Q: Let's start with the two chains, each numbered sequentially. The target is an endonuclease from bacteria, or possibly one domain of it.
Target sequence: MVIVYVLQGTKRRYVGITNNLERRLREHASSSHSEKLIGPHHPLYTEKTESHAEARVREKFLKSGQGRDYLKQKFPDT
The binder is a nanobody.
Starting binder sequence: QVQLQESGGGLVQPGGSLRLSCAASGTLDSLLLLGWYRQAPGKERELVASISKAGNTYYAESVEGRFTISRDNVKNTLYLQMNSLKPEDTAMYYCRDILSKSWGQGTQVTVSS

Co-folded model of the target and the binder:
């Protein structure tokens, strides 16, 4: 099981995939690199997928220009 | 809301070809990322290929070079050209609007050896 997640930060959004969301979110929260790139942040969106391939396809789409427009329409105030 | 209807499946000999079609309809926000999945007996459903509205594609390693995904954004139709078919490609093939998680009914592809 692989999870696609989007963090909403003050500087930018971050899209990632992981097989352990809780551990990965703790890593982002304690990382000076994540703070530098994303700023203070919170989970905006998470979704379970059935395979790594599906997760990669969704991740790639969400990182694209069409994906950013999609996220802006889904979450317009963030 | 999103409606998907597959067609084009059938029985074919190894080395043969088939072209699957999926007629899709939906709202303005839908159909941004379409894909073909397949499920063989006793196996989990797997992503075979996907295509974004902008034309960016993905292929599973097992089908790359043999299958071609395409779409007609005017007709909202998704295609899968399947060449050099193998018995391992035998499965029910599903069209999916990946972002809305909508599935079609499926079309059977059987490659008999």
């Amino acid at each position: 099981m692989v999870i696609v997640y989007v963090l909403q930060g003050t500087k930018r959004r971050y899209v990632g995939i992981t097989n352990n969301l809780e551990r990965r979110l703790r890593e982002h929260a304690s990382s000076s690199h994540s703070e530098k790139l994303i700023g203070p942040h919170h989970p905006l969106y998470t979704e379970k997928t059935e395979s790594h391939a599906e997760a990669r396809v969704r991740e790639k789409f969400l990182k694209s220009g069409q994906g950013r427009d999609y996220l802006k329409q889904k979450f317009p105030d963030t | 809301q999103v409606q998907l209807q597959e067609s084009g499946g059938g029985l074919v000999q190894p080395g043969g070809s088939l072209r699957l079609s999926c007629a899709a309809s939906g709202t303005l926000d839908s159909l941004l990322l379409l894909g073909w999945y397949r499920q063989a007996p006793g196996k989990e459903r797997e992503l075979v290929a996907s295509i974004s509205k902008a034309g960016n594609t993905y292929y599973a390693e097992s089908v790359e070079g043999r299958f071609t995904i395409s779409r007609d954004n005017v007709k909202n139709t998704l295609y899968l050209q399947m060449n050099s078919l193998k018995p391992e490609d035998t499965a029910m093939y599903y069209c999916r609007d990946i972002l809305s998680k909508s599935w079609g009914q499926g079309t059977q592809v059987t490659v008999s050896s």
How does it sit?

A: Everything here, poses and outcomes alike, is computed; nothing has been measured. In the model, the binder covers a helical face of the target plus a nearby strand. L32 and L33 in CDR1 and L99 in CDR3 rest against the target's F61 and Y70, with L33 also reaching target V57. Binder L47 and Y58 touch V57 too. Around this greasy patch lie charges: binder R96 forms a salt bridge with target E54, and K101 forms one with E47. The backbones of A54 and I98 hydrogen-bond to target Q66 and R58.

Q: Take L33, in the middle of that greasy patch. Would L33F be a step backward for this binder?

A: Yes, binding is predicted to worsen, so L33 stays. The leucine lies against target V57 and F61, while the phenylalanine gets no placement the model trusts. F33 is still hydrophobic, so the likelier problem is its bulkier ring in a space that suits leucine.

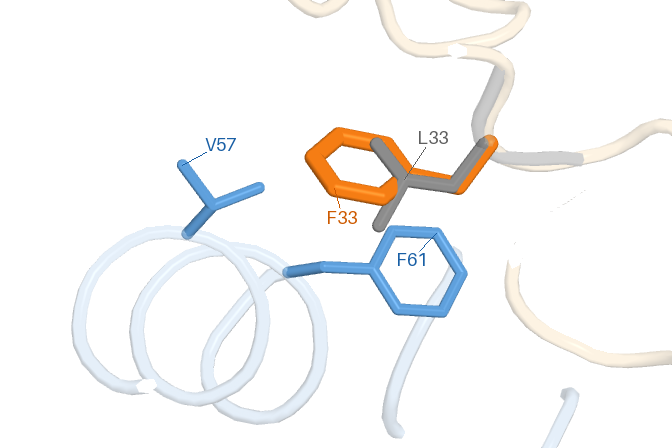
L33F beside target V57 and F61, with the old side chain gray, the new one orange and the target's residues blue. Throughout, dashed lines are the polar contacts of just the one model drawn; only those that persist from model to model count as bonds in the text.

Q: What about a ring with a hydroxyl? Is the L33Y variant expected to keep, gain or lose binding to the target?

A: It is likely to lose binding, and the parent is unchanged. Leucine's contacts with target V57 and F61 are again replaced by an uncertain pose. Tyrosine is also larger than leucine, and it brings a polar group to a mostly hydrophobic spot, so size and polarity may both count against it.

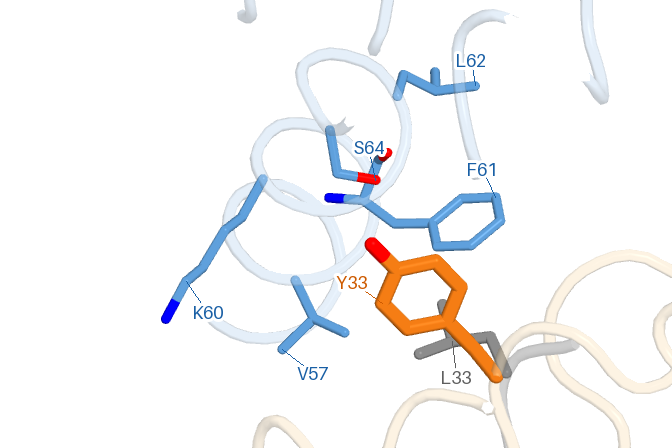
L33Y with target V57, K60, F61, L62 and S64.

Q: Now K101 in CDR3, which pairs with target E47. Does binding rise after K101S?

A: No, it is predicted to stay flat, and K101 is kept. Lysine packs against E47 and forms a salt bridge with it; serine is short and uncharged and makes no steady contact. The lost pairing seems to cost little, perhaps because that salt bridge adds little to binding in this design.

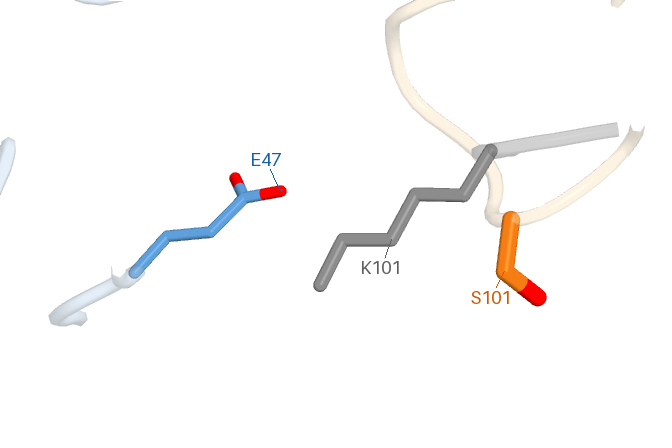
K101S near target E47.

Q: I98, also in CDR3, lies against target R58 and hydrogen-bonds to it through its backbone. Would I98R be a step backward?

A: Yes, the prediction is weaker binding, and I98 remains. The arginine has no reliable pose. A plausible reason is charge: the mutation puts a positive side chain where the parent's isoleucine lies against the target's own positive R58.

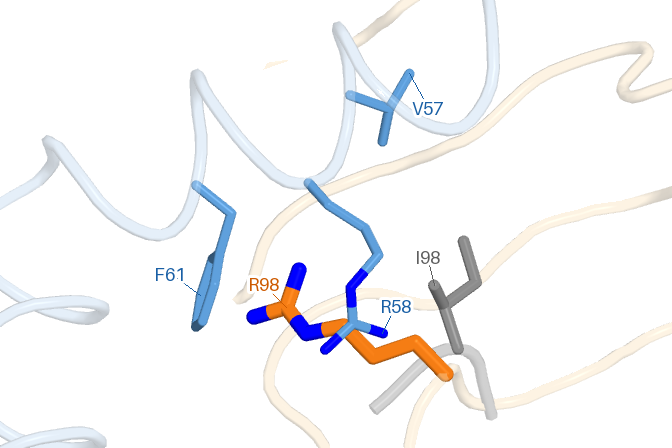
I98R with target V57, R58 and F61.

Q: And an uncharged but aromatic side chain there? Would the I98F variant keep, gain or lose binding?

A: It is expected to lose binding, so the parent still carries I98. Here there is no charge to blame. The ring is bulkier and more rigid than isoleucine's side chain, which may explain why the model finds no dependable placement for it beside R58.

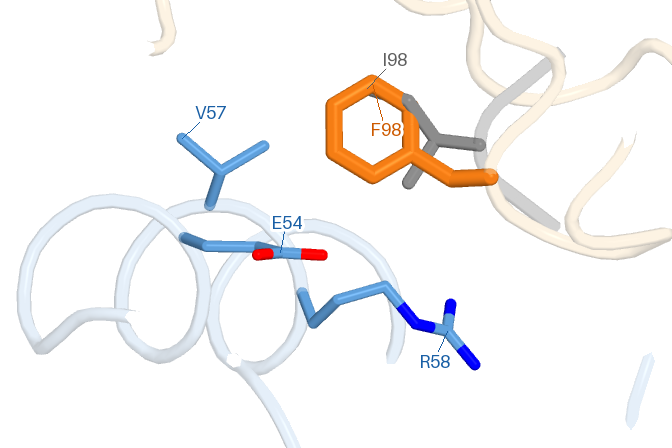
I98F with target E54, V57 and R58.

Q: Next door is L99, which touches target F61 and Y70. Does binding rise after L99N?

A: Yes, it is predicted to rise, and L99N is carried forward. Asparagine gives up the contact with F61 but keeps Y70 and gains a hydrogen bond to target R58. A polar side chain probably suits this mixed spot better than a purely greasy one. The surroundings shift as well: L33 now also touches R58, W103 reaches target E50, and I98 trades its backbone hydrogen bond to R58 for packing against E54.

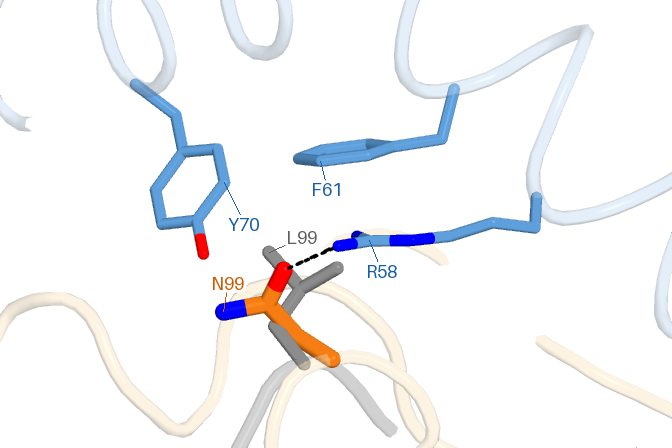
L99N with target R58, F61 and Y70.

Q: With N99 in the parent, I98 now lies against target E54. Would I98M be a step backward?

A: No, a step forward by prediction, and I98M joins the parent. Methionine turns to target V57, one hydrophobic side chain against another, which is a more natural match than isoleucine against a charged glutamate. Some contacts are lost elsewhere: L33 with R58, L47 with target A53, and W103 with E50. The predicted gain comes despite them.

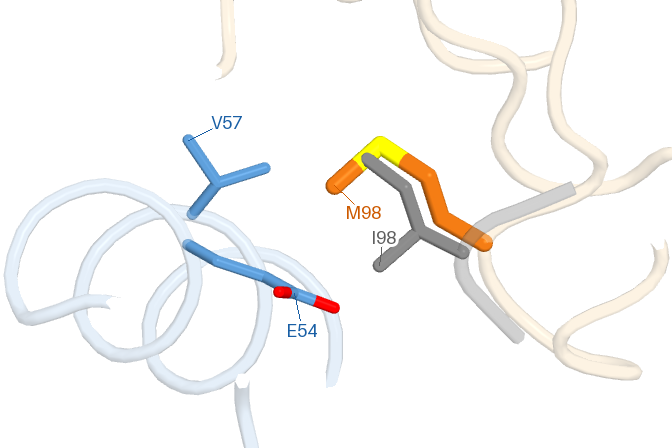
I98M with target E54 and V57.

Q: At the edge of CDR1, D29 only grazes target Q73. Is the D29F variant expected to keep, gain or lose binding?

A: It is likely to keep binding, no more, so D29 stays. The phenylalanine spreads over target D69 and Q73, a larger contact than aspartate had, but L32 loses its contact with Y70. The gain and the loss may roughly cancel.

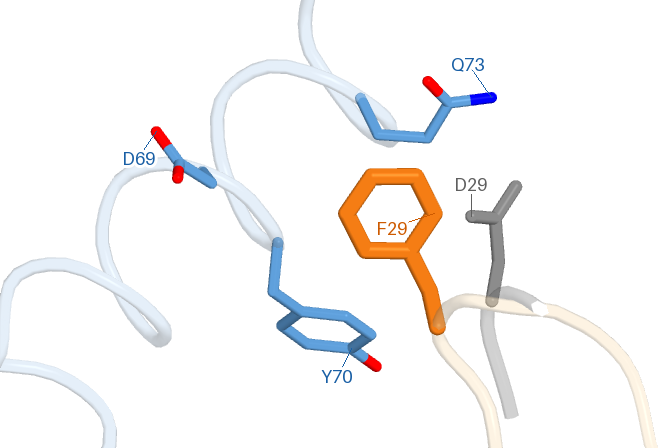
D29F with target D69, Y70 and Q73.

Q: S50 in CDR2 comes close to target V57 without really pressing on it. Does binding rise after S50Q?

A: No, it is predicted to fall sharply, and S50 is retained. Glutamine is longer than serine and still polar, and the model cannot place it with confidence. A small residue may be all this spot near a hydrophobic valine can take.

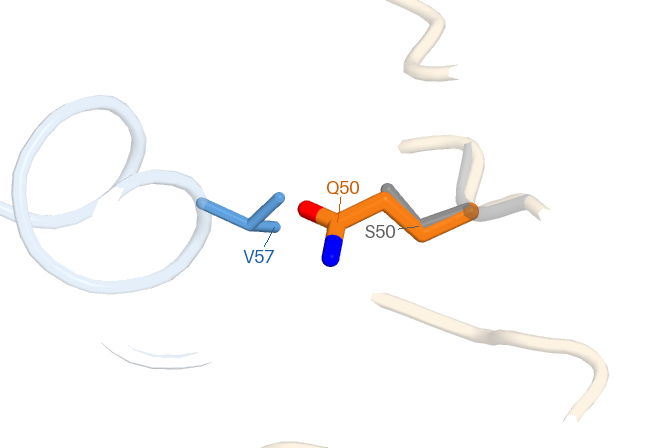
S50Q near target V57.

Q: Back to L33, this time going smaller. Would L33A be a step backward?

A: Yes, binding is predicted to worsen by a wide margin, and leucine is kept. Alanine has too little side chain to replace leucine's cover over target V57 and F61, and its pose is unreliable. Together with L33F and L33Y, this suggests that the position depends on leucine's size as well as its greasiness.

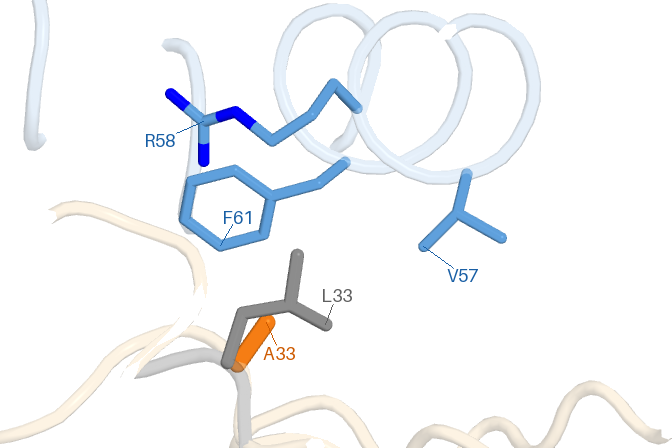
L33A with target V57, R58 and F61.

Q: N99 now hydrogen-bonds to target R58. If it became acidic, would the N99D variant keep, gain or lose binding?

A: It is expected to lose binding, so N99 stays. That is surprising, because the modelled contacts look good: D99 forms a salt bridge with R58, hydrogen-bonds to target Y70 and still packs against it. The contacts don't explain the result.

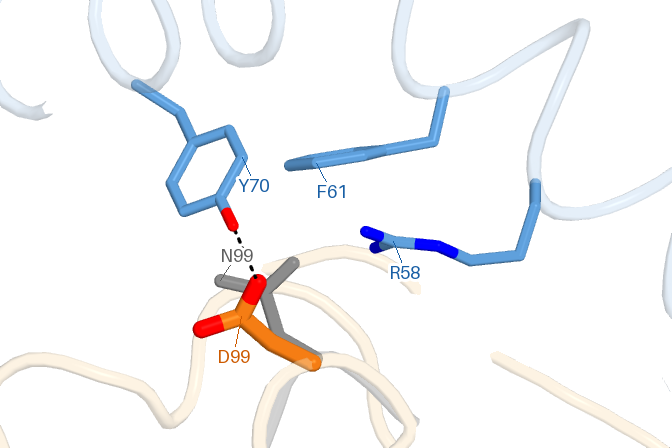
N99D with target R58, F61 and Y70.

Q: Here three mutations come together: D29N and L33F in CDR1, and S52N in CDR2, where S52 sits near target Q66. Does binding rise?

A: No, a steep fall is predicted, and none of the three is adopted. No mutated residue has a trustworthy pose. L33F was already predicted to be harmful alone in the earlier parent, so it may contribute here, but the trial cannot divide the blame among the three.

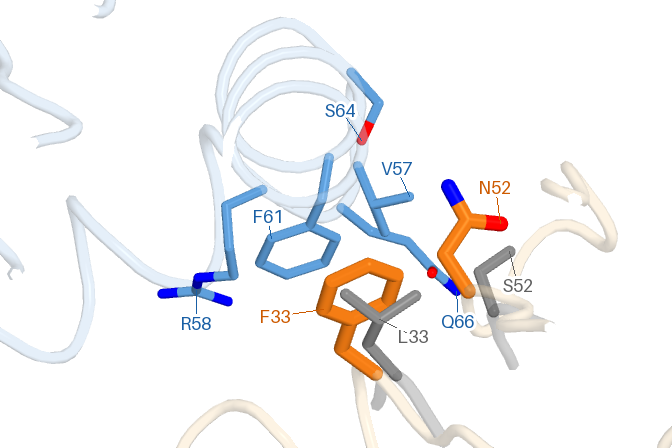
L33F and S52N with target V57, R58, F61, S64 and Q66.

Q: L28, in CDR1, has no steady contact with the target. Would L28T be a step backward?

A: No, more like standing still, according to the prediction, and L28 remains. Threonine is smaller and more polar, but it makes no steady contact either. With nothing gained or lost at the interface, a flat result is unsurprising.

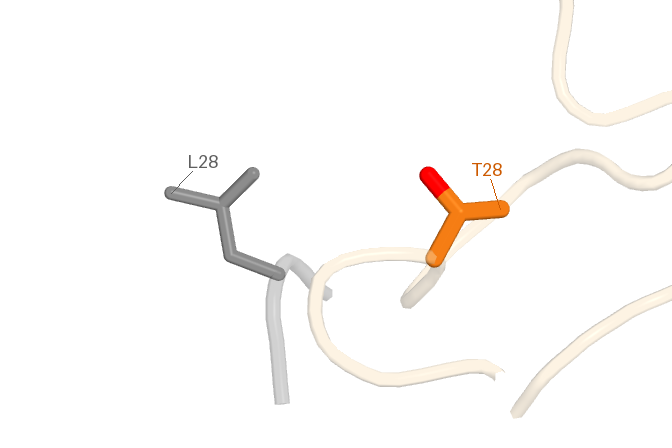
L28T, with no target residue close enough to be drawn.

Q: R96 in CDR3 holds the salt bridge with target E54. Is the R96M variant expected to keep, gain or lose binding?

A: It is likely to lose a great deal of binding, so R96 stays. Methionine is fairly long but uncharged, so it cannot pair with the negative E54, and its own placement is uncertain. Losing that charge pairing is the simplest explanation.

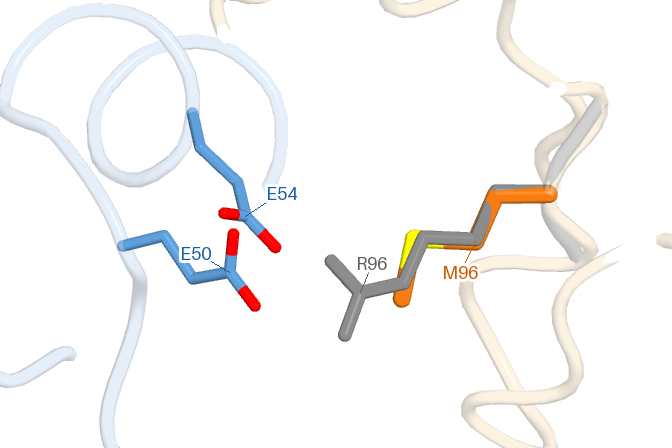
R96M with target E50 and E54.

Q: A54 in CDR2 hydrogen-bonds to target Q66 through its backbone. Does binding rise after A54G?

A: No, it is predicted to stay flat, and A54 is kept. The backbone of G54 makes the same hydrogen bond to Q66. Since the contact doesn't come from the side chain, removing alanine's methyl group appears to matter little.

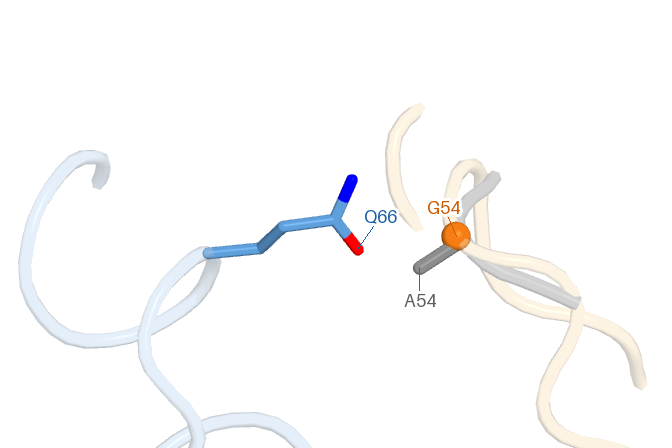
A54G beside target Q66.

Q: Another set of three: S52K and K53R, both in CDR2 near target Q66, with M98F in CDR3. Would this be a step backward?

A: Yes, and a large one by prediction; the parent keeps S52, K53 and M98. None of the new side chains is placed with confidence. Phenylalanine at 98 was also predicted to be unfavorable in the starting design, which makes it a suspect, but the CDR2 changes cannot be cleared.

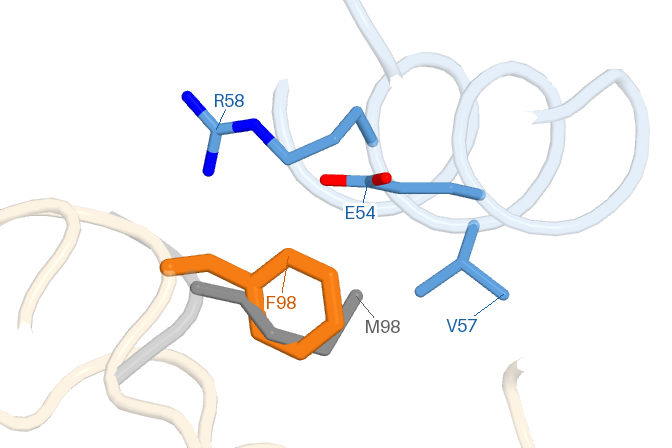
M98F with target E54, V57 and R58.

Q: D29 again, now keeping its charge but with a longer side chain. Would the D29E variant keep, gain or lose binding?

A: It is likely to keep binding, with no real change, so D29 stays in the parent. Aspartate only brushes target Q73, and glutamate makes no steady contact at all. So little was there to begin with that its loss seems to cost nothing.

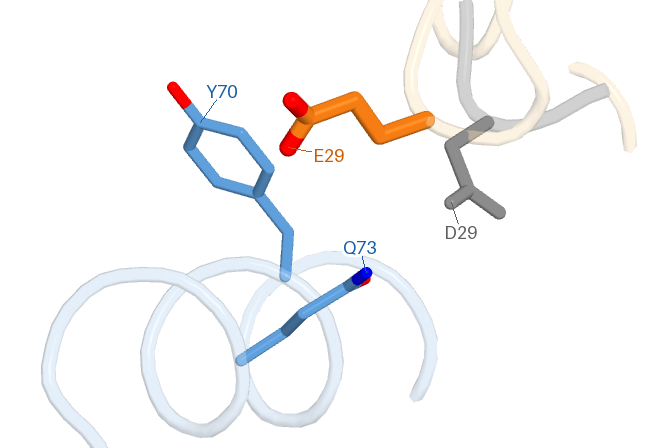
D29E with target Y70 and Q73.

Q: Last, D29F returns alongside S52D in CDR2 and S100T in CDR3. Does binding rise with all three?

A: Yes, it is predicted to rise, and all three are carried forward. F29 now lies over target Y70, Q73 and K74. D52 packs against target Q66 and hydrogen-bonds to it, where S52 barely reached. T100, like S100, has no steady contact. The backbone hydrogen bond to Q66 passes from A54 to K53. D29F alone was predicted to be flat, so the new D52 contact is a tempting explanation, but neither S52D nor S100T was tried alone and the credit stays shared.

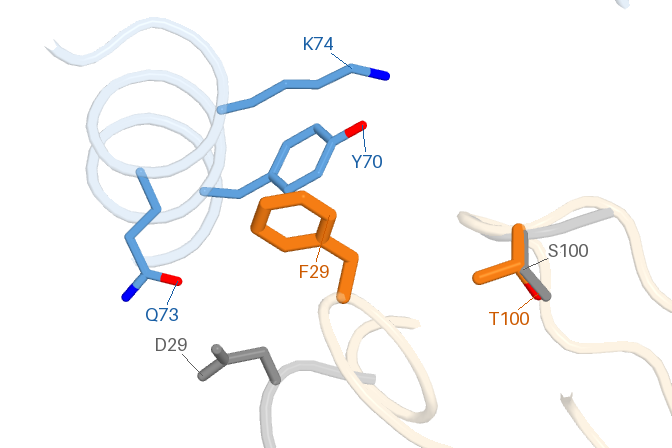
D29F and S100T with target Y70, Q73 and K74.

Q: So which design ends up on top?

A: This last variant, carrying D29F, S52D, I98M, L99N and S100T. It is predicted to bind far better than the starting design, though the model is only moderately confident in its interface.
Final binder sequence: QVQLQESGGGLVQPGGSLRLSCAASGTLFSLLLLGWYRQAPGKERELVASIDKAGNTYYAESVEGRFTISRDNVKNTLYLQMNSLKPEDTAMYYCRDMNTKSWGQGTQVTVSS

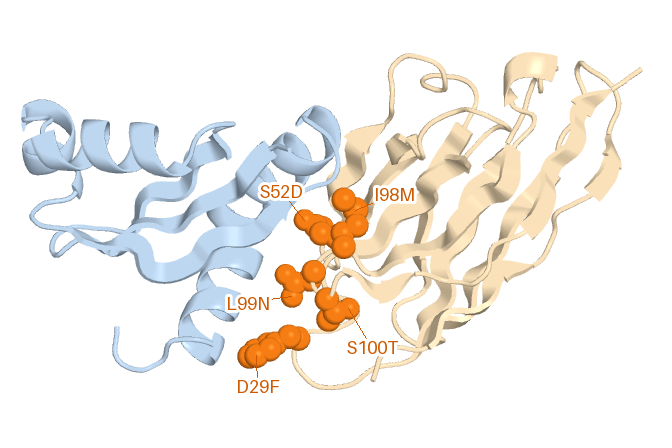
The whole final complex, target pale blue and binder pale orange, with the side chains that differ from the start as orange spheres.

Q: What does this target want from a binder, then?

A: The predictions favor a greasy center with well-placed polar and charged partners around it. Facing target V57 and F61, position 33 wants leucine: phenylalanine, tyrosine and alanine are all predicted to be worse. Position 98 favors methionine against V57, while arginine or phenylalanine is best avoided. L32, L47 and Y58 add hydrophobic contacts, though none was varied.

Around that center, position 96 should keep its positive arginine for target E54. Position 99 favors neutral, polar asparagine near R58 and Y70, over both leucine and aspartate. Position 50 seems to need something small, judging by glutamine alone.

Other positions are more forgiving. L28T, A54G and, in the starting design, K101S are all predicted to be neutral, so a visible contact such as K101's salt bridge isn't always one that matters. At the edge, an aromatic residue at 29 and an acid at 52, near Q66, belong to the best predicted combination, but how much each contributes remains open.